# Shaping a minibinder against an AbiEii/AbiGii family nucleotidyl transferase

The target is a nucleotidyl transferase of the AbiEii/AbiGii toxin family from Pseudomonadota, possibly a single domain of the full protein.

Target sequence: MSSNFALKIHALLCRPYLKGRDWYDFNWYVKHRVQPNLPHLQAALLQLGPWKNERITVDMDWLRHAMMEKIASVDWNEAAMDVERFLKPAEQQSLRLWRERFFESKVESLMRRG

Starting binder, a minibinder of 78 residues: QEPETLEELKAFFREELPALYEHAEKEGNFQLLLDFAEELEEDPDLRDDGSESEEAFRARARRYRRVAKLLLRLAAAQ

Backbone model:
């Protein structure tokens, strides 16, 4: 699961368009205490995306900063609406929590486990 | 033209996905190549080369998937 989480983060950071499912899945991985495979994430980022051919070192501090920057750029109402139709009614209730501070706290929770 | 032997399959990925291949080889885990190929195939929005059409990107991802499956099969037979 740690490698699957790493690829989800890769898609989340590198996709040029908003996809609410990415953020729903991110929350799921954090809730279930999955740690991302950082060497795998680094390899994927160096292979494809805006960091391709750069000299980055992906540690938890790098990941925190990249995630916080991405979170600041997201329209959370749009993200929630984008994923809503794919969720069961019970799952949809969590979408009312979606805002910048909610996902910032999820990133902090991830950092405490690493 | 298509890679067929274990060494040809490895060379294919060493050339096509050098950063990911180096990591997969170091970890002894070629499933990572298949997983990456499947991510690309299902998510054409990850395309970062404006000169490559979405159709070409999907075809490239499908080729990676096919080659990765064969690599896994032959590596498991070792």
């Amino acid at each position: 699961m740690s490698s699957n989480f790493a690829l989800k983060i890769h898609a989340l950071l590198c996709r040029p368009y908003l996809k609410g499912r990415d953020w729903y899945d991110f929350n799921w991985y954090v809730k279930h205490r999955v740690q991302p495979n950082l060497p795998h994430l680094q390899a994927a980022l160096l292979q494809l995306g805006p960091w391709k051919n750069e000299r980055i070192t992906v540690d938890m501090d790098w990941l925190r900063h990249a995630m916080m920057e991405k979170i600041a750029s997201v329209d959370w109402n749009e993200a929630a609406m984008d994923v809503e139709r794919f969720l069961k009614p019970a799952e949809q209730q969590s979408l009312r929590l979606w805002r910048e501070r909610f996902f910032e706290s999820k990133v902090e929770s991830l950092m405490r486990r690493g | 033209q298509e890679p067929e032997t274990l060494e040809e399959l490895k060379a294919f990925f060493r050339e096509e996905l050098p950063a990911l291949y180096e990591h997969a080889e170091k970890e002894g885990n070629f499933q990572l190549l298949l997983d990456f190929a499947e991510e690309l195939e299902e998510d054409p929005d990850l395309r970062d080369d404006g000169s490559e059409s979405e159709e070409a990107f999907r075809a490239r991802a499908r080729r990676y998937r096919r080659v990765a499956k064969l690599l896994l099969r032959l590596a498991a037979a070792q």

The target's site is built around two helical stretches. One runs from S3 to C14, adjoined by a loop bearing R15, P16 and Y17 and by the helical residue D22. The other runs from P39 to Q47 and leads into a loop containing L48 and K52.

All structures here are computed, and each outcome rests on a predicted interface score, not a measured affinity. Each step makes one mutation in the template, meaning the best design so far.

## 1. D43→Y

In a binder loop, D43 forms a salt bridge with target R15. Exchanging it for tyrosine is computed to be highly favorable, and Y43 enters the template.

The ring lies against target A11, R15 and D22, and the residue hydrogen-bonds to K8 and D22. Binder D45 takes over the salt bridge to R15, and binder E27 gains a hydrogen bond to target H40, though binder D48 loses one to target G49. Tyrosine probably suits this spot because it covers nonpolar surface while offering a hydroxyl to charged neighbors.

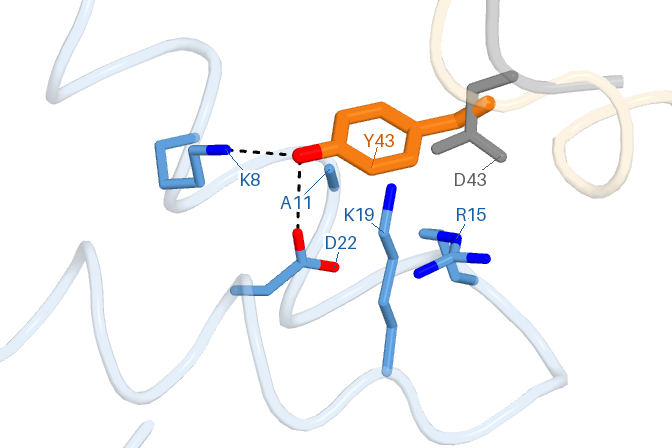
D43→Y, with the old side chain in gray, the new one in orange, and target K8, A11, R15, K19 and D22 in blue. Here and below, any dashes link polar atoms that lie close in one sampled model; the description keeps to bonds found in a majority of the models.

## 2. H23→N

H23, in the binder's second helix, rests against target P39 and A43. The asparagine variant is a better predicted binder and becomes the template.

N23 retains only the P39 contact. Binder A19 shifts from target L46 and Q47 to A43, and the backbone hydrogen bond to Q47 passes from binder L20 to E16. A smaller side chain may let the helix settle more comfortably.

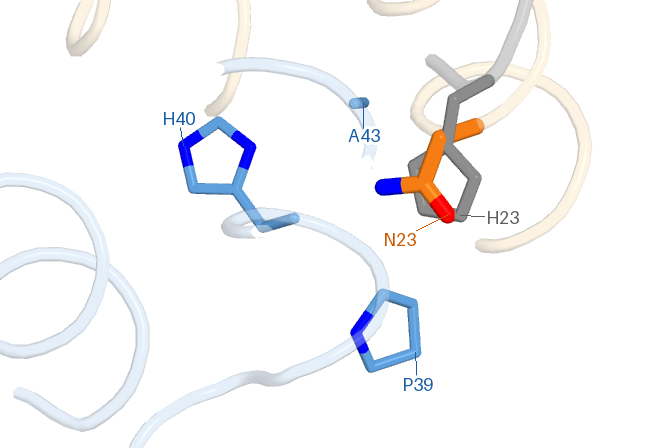
H23→N beside target P39, H40 and A43.

## 3. F36→I

From the binder's third helix, F36 leans on target A44 and L48. With isoleucine there, the design is far less likely to bind, by the model, so F36 stays.

The variant cannot be placed on the target with confidence, leaving its contacts unknown. Plausibly, a shorter, branched side chain cannot fill the space that the flat ring occupies, although both are hydrophobic.

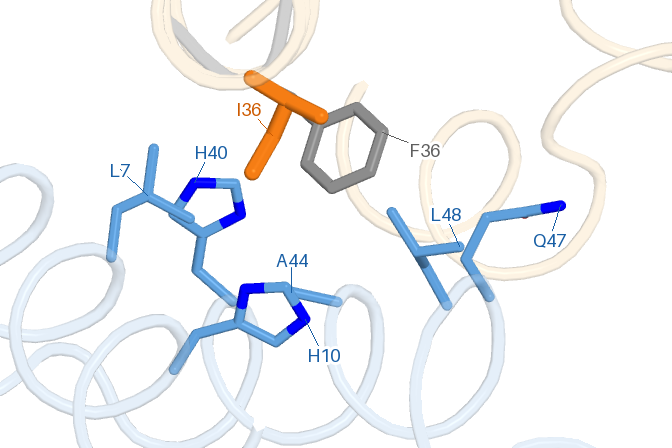
F36→I, laid onto the template's pose, among target L7, H10, H40, A44, Q47 and L48.

## 4. E27→D

Binder E27, in the second helix, only grazes target N37, P39 and H40. Shortening it to aspartate is computed to be strongly unfavorable, and the template is unchanged.

D27 hydrogen-bonds to target H40, but binder N23 leaves target P39 and the binder's E16 backbone releases target Q47. The new bond may come at the expense of the helix's fit, and aspartate is also a weaker helix former than glutamate.

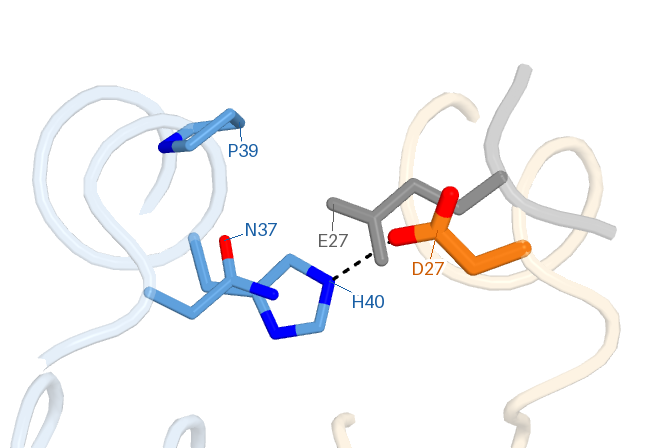
E27→D near target N37, P39 and H40.

## 5. P18→E

P18 opens the binder's second helix and makes only glancing contact with target Q47. Glutamate here is far inferior by the score and is dropped.

The E18 backbone hydrogen-bonds to Q47, while binder A19 loses target A43 and binder L46 loses target H10. Proline's contribution may be conformational, with its rigid ring fixing where the helix begins.

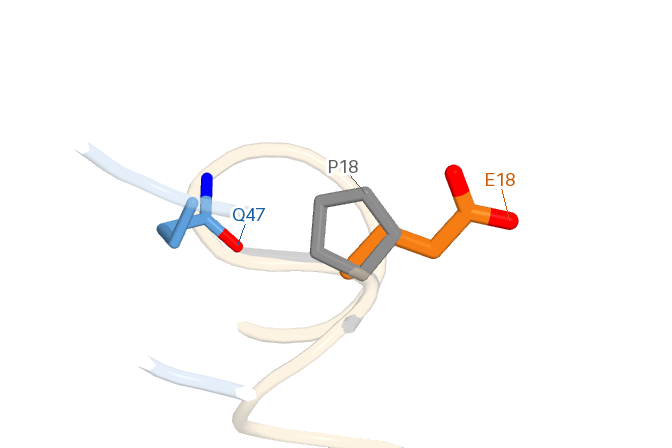
P18→E with target Q47.

## 6. L17→V

In the binder loop just before that helix, L17 lies against target Q47. Valine yields a much poorer predicted binder, and leucine is kept.

V17 still touches Q47, but the hydrogen bond from the binder's E16 backbone to Q47 disappears, as does the contact of binder L46 with target H10. Branching close to the main chain may distort the loop.

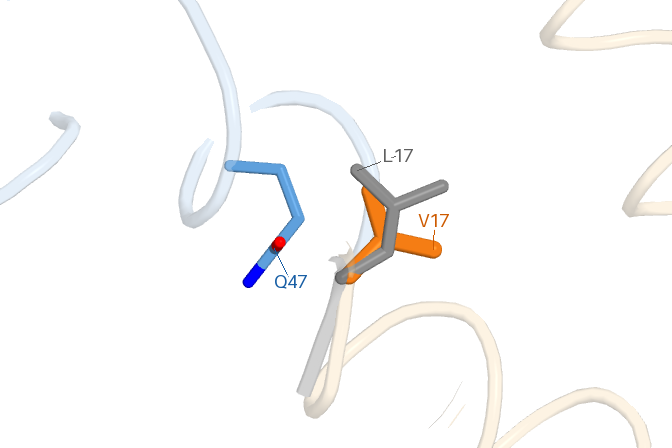
L17→V next to target Q47.

## 7. L20→I

L20, on the binder's second helix, meets target A43, A44 and Q47. Its isomer isoleucine is superior by the score and is carried forward.

I20 keeps these partners, and its backbone takes over the hydrogen bond to Q47 from binder E16. Binder A19 and F36 both gain contact with Q47, and A19 also reaches target L46. Since hydrophobicity hardly changes, the benefit likely comes from a shape that seats the helix more snugly.

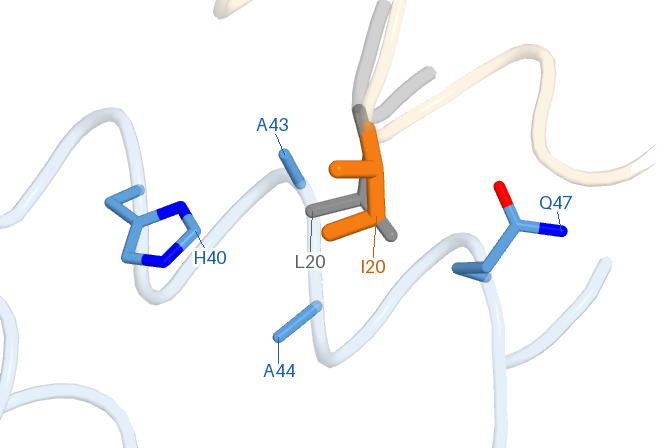
L20→I facing target H40, A43, A44 and Q47.

## 8. L32→S

L32, in the binder's third helix, sits against target H40. By the model, the serine variant is much less likely to bind, and it is set aside.

S32 scarcely reaches H40. Farther off, binder A19 loses target A43, and binder Y43 loses its hold on target D22. Serine may be too small to support this part of the interface, allowing the binder to shift.

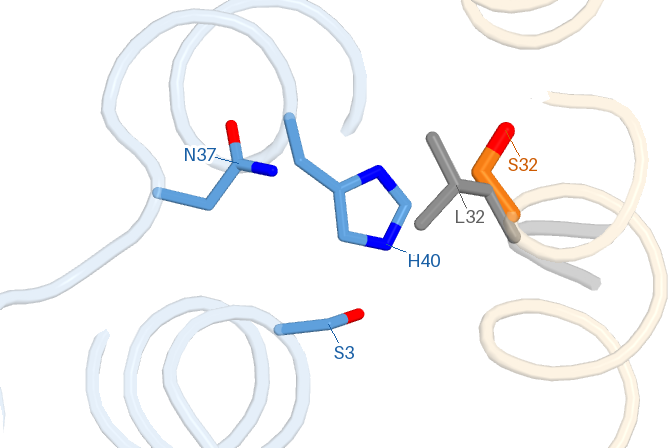
L32→S with target S3, N37 and H40.

## 9. A19→S

Binder A19, in the second helix, nestles against target A43, L46 and Q47, with its backbone hydrogen-bonded to Q47. Serine is computed to be unfavorable, so alanine remains.

S19 preserves the interactions with target L46 and Q47 but trades close packing against A43 for a hydrogen bond to its backbone. That bond may not repay the cost of stripping water from a hydroxyl held so near a nonpolar surface.

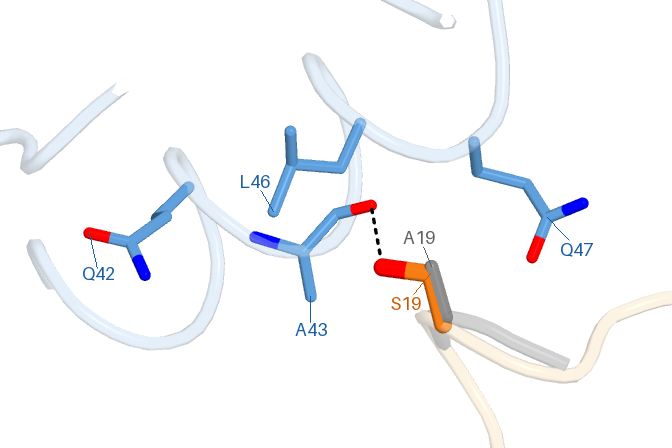
A19→S alongside target Q42, A43, L46 and Q47.

## 10. E27→D

In the template that now carries I20, binder E27 still brushes target N37, P39 and H40. Aspartate proves far inferior by the score here too, and E27 is retained.

D27 again hydrogen-bonds to H40. Binder N23 swaps its packing against target P39 for a hydrogen bond to that residue's backbone, and binder A19 loses target A43. Both attempts suggest that added hydrogen bonds do not make up for disturbed packing along this helix.

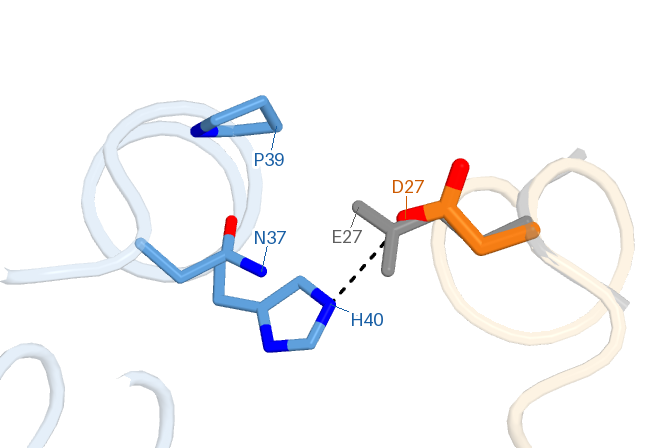
E27→D in the I20 template, with target N37, P39 and H40.

## 11. D45→N

The binder's loop residue D45 lies along target R15, P16 and Y17 and forms a salt bridge with R15. Asparagine makes a poorer predicted binder and is not adopted.

N45 touches the same residues but lacks the salt bridge. Because the two side chains are nearly the same size and no other contact changes, the lost charge is the likely cause.

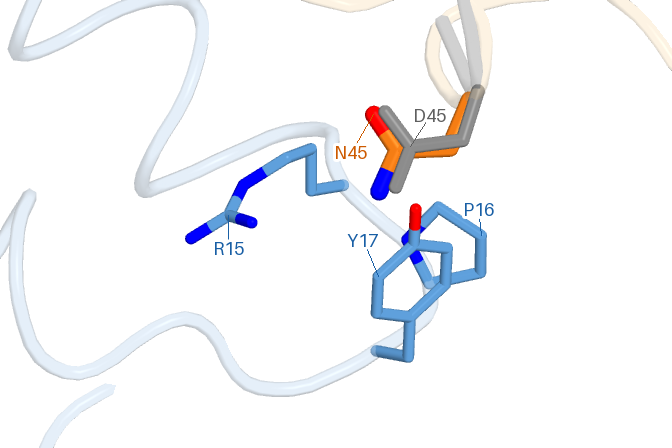
D45→N against target R15, P16 and Y17.

## 12. L17→Q

Binder L17 contacts target Q47 from its loop. Replacing it with glutamine is computed to be very unfavorable, and the template keeps L17.

Q17 also touches Q47, and the only loss is between binder D48 and target L48, so the contacts do little to explain the size of the drop. Taken with valine, the result suggests that both leucine's shape and its nonpolar character matter, perhaps to the binder's own fold.

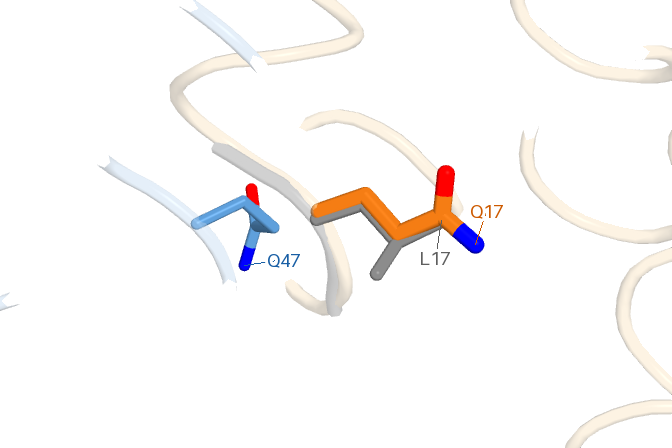
L17→Q beside target Q47.

## 13. E39→F

E39, in the binder's third helix, touches target L7 and H10 and hydrogen-bonds to H10 and the backbone of A11. The phenylalanine variant is inferior by the score and is discarded.

F39 covers L7, H10 and A11 but forms no hydrogen bonds. Among other shifts, binder Y43 loses packing against target D22, and binder D45 leaves target P16. The added nonpolar surface apparently does not compensate for the lost polar interactions.

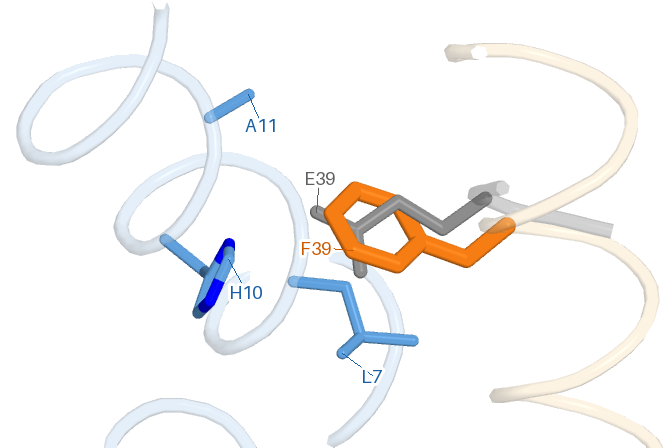
E39→F near target L7, H10 and A11.

## 14. E39→H

Histidine now replaces the same binder glutamate, which contacts target L7, H10 and the A11 backbone. This design is more likely to bind, by the model, and H39 joins the template.

Like phenylalanine, H39 spreads over L7, H10 and A11, and like glutamate, it hydrogen-bonds to H10. Binder L46 also gains contact with target L48. The patch seems to favor a ring that can also make a polar bond.

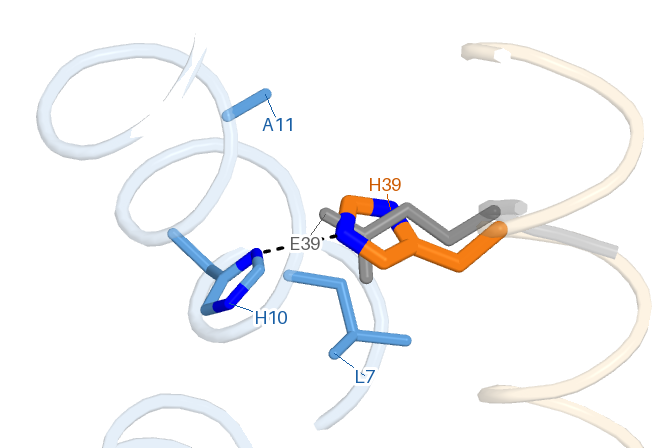
E39→H near target L7, H10 and A11.

## 15. A19→Q

Binder A19 still meets target A43, L46 and Q47. Glutamine is computed to be about neutral, and the template stays as it is.

Q19 reproduces alanine's contacts, including the backbone hydrogen bond to Q47. Its amide finds no hydrogen-bond partner on the target and, unlike the hydroxyl of the shorter serine, may reach out into water.

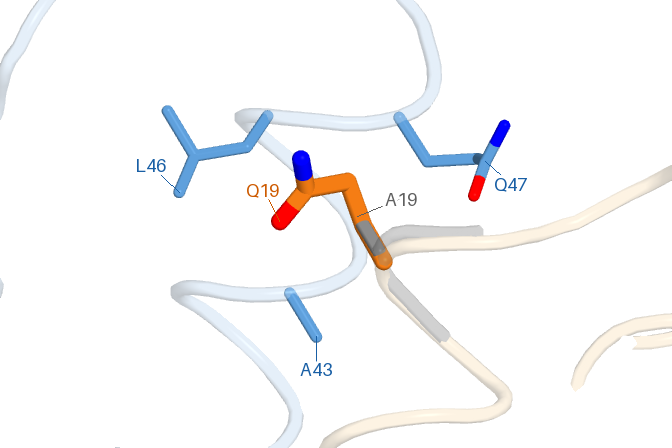
A19→Q with target A43, L46 and Q47.

## 16. L32→D

Aspartate takes the place of binder L32, which rests on target H40. The two designs are roughly equal by the score, so leucine stays.

D32 maintains the H40 contact, although binder I20 loses touch with H40 and binder D35 loses a hydrogen bond to target S3. The contrast with serine, tried on an earlier template, suggests that reaching H40 matters more than being hydrophobic. A carboxylate is also a reasonable neighbor for histidine.

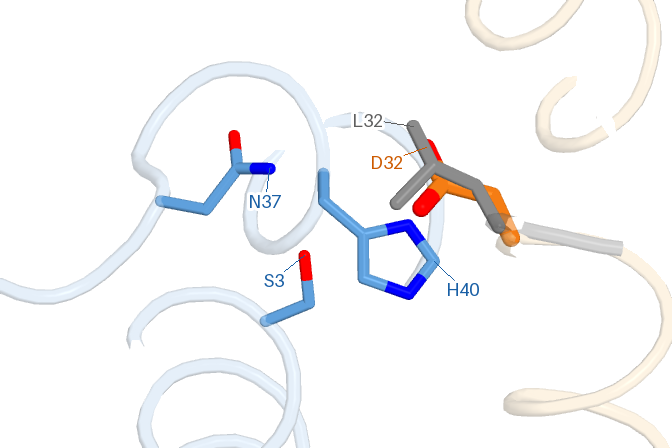
L32→D beside target S3, N37 and H40.

## 17. A19→N

Binder A19, lying against target A43, L46 and Q47, is changed to asparagine. By the model, the variant is about as likely to bind as the template, and it is not carried forward.

N19 keeps the same contacts and the backbone hydrogen bond to Q47. As with glutamine, the atoms nearest the main chain probably do the work.

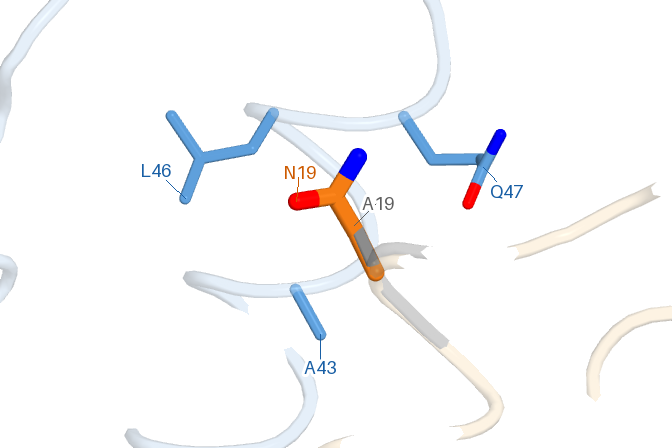
A19→N facing target A43, L46 and Q47.

## The resulting design and its interface

The best design carries L20→I/H23→N/E39→H/D43→Y. It is a far better predicted binder than the starting design, and its interface is modelled with confidence.

Final sequence: QEPETLEELKAFFREELPAIYENAEKEGNFQLLLDFAEHLEEYPDLRDDGSESEEAFRARARRYRRVAKLLLRLAAAQ

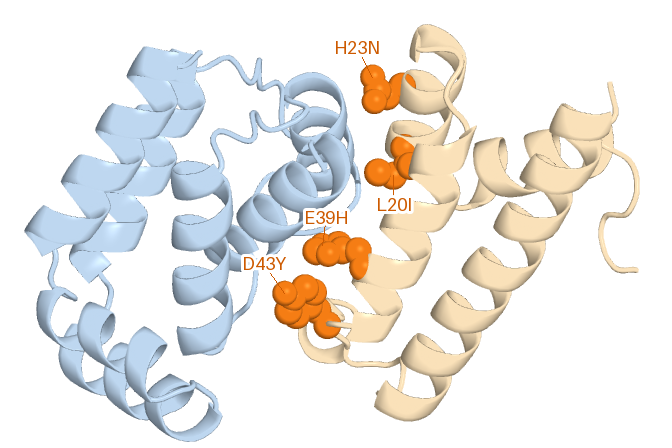
The whole final complex, with the target in pale blue, the binder in pale orange, and the side chains that differ from the start as orange spheres.

Around target L7 to D22, the predictions favor side chains that combine surface coverage with polar bonding. Tyrosine at binder position 43 gives the largest computed gain, lying over target A11 and R15 while bonding to K8 and D22. At binder position 39, histidine is preferred to glutamate or phenylalanine, and at 45 a negative charge is favored opposite target R15.

Along target P39 to L48, the predictions favor a close, largely nonpolar fit from binder L17, I20 and F36, with the backbone at 19 and 20 hydrogen-bonded to target Q47. They also prefer the compact N23 and the retention of binder P18 and E27, despite the light contacts of those two. Binder position 19 accepts alanine, glutamine or asparagine, and 32 accepts leucine or aspartate, both of which reach target H40.

The binder changes to avoid, by these predictions, are serine at 19 or 32, valine or glutamine at 17, glutamate at 18, aspartate at 27, isoleucine at 36, phenylalanine at 39 and asparagine at 45. Several of these add a hydrogen bond, which suggests that on this target a new bond is worth little if the surrounding packing suffers.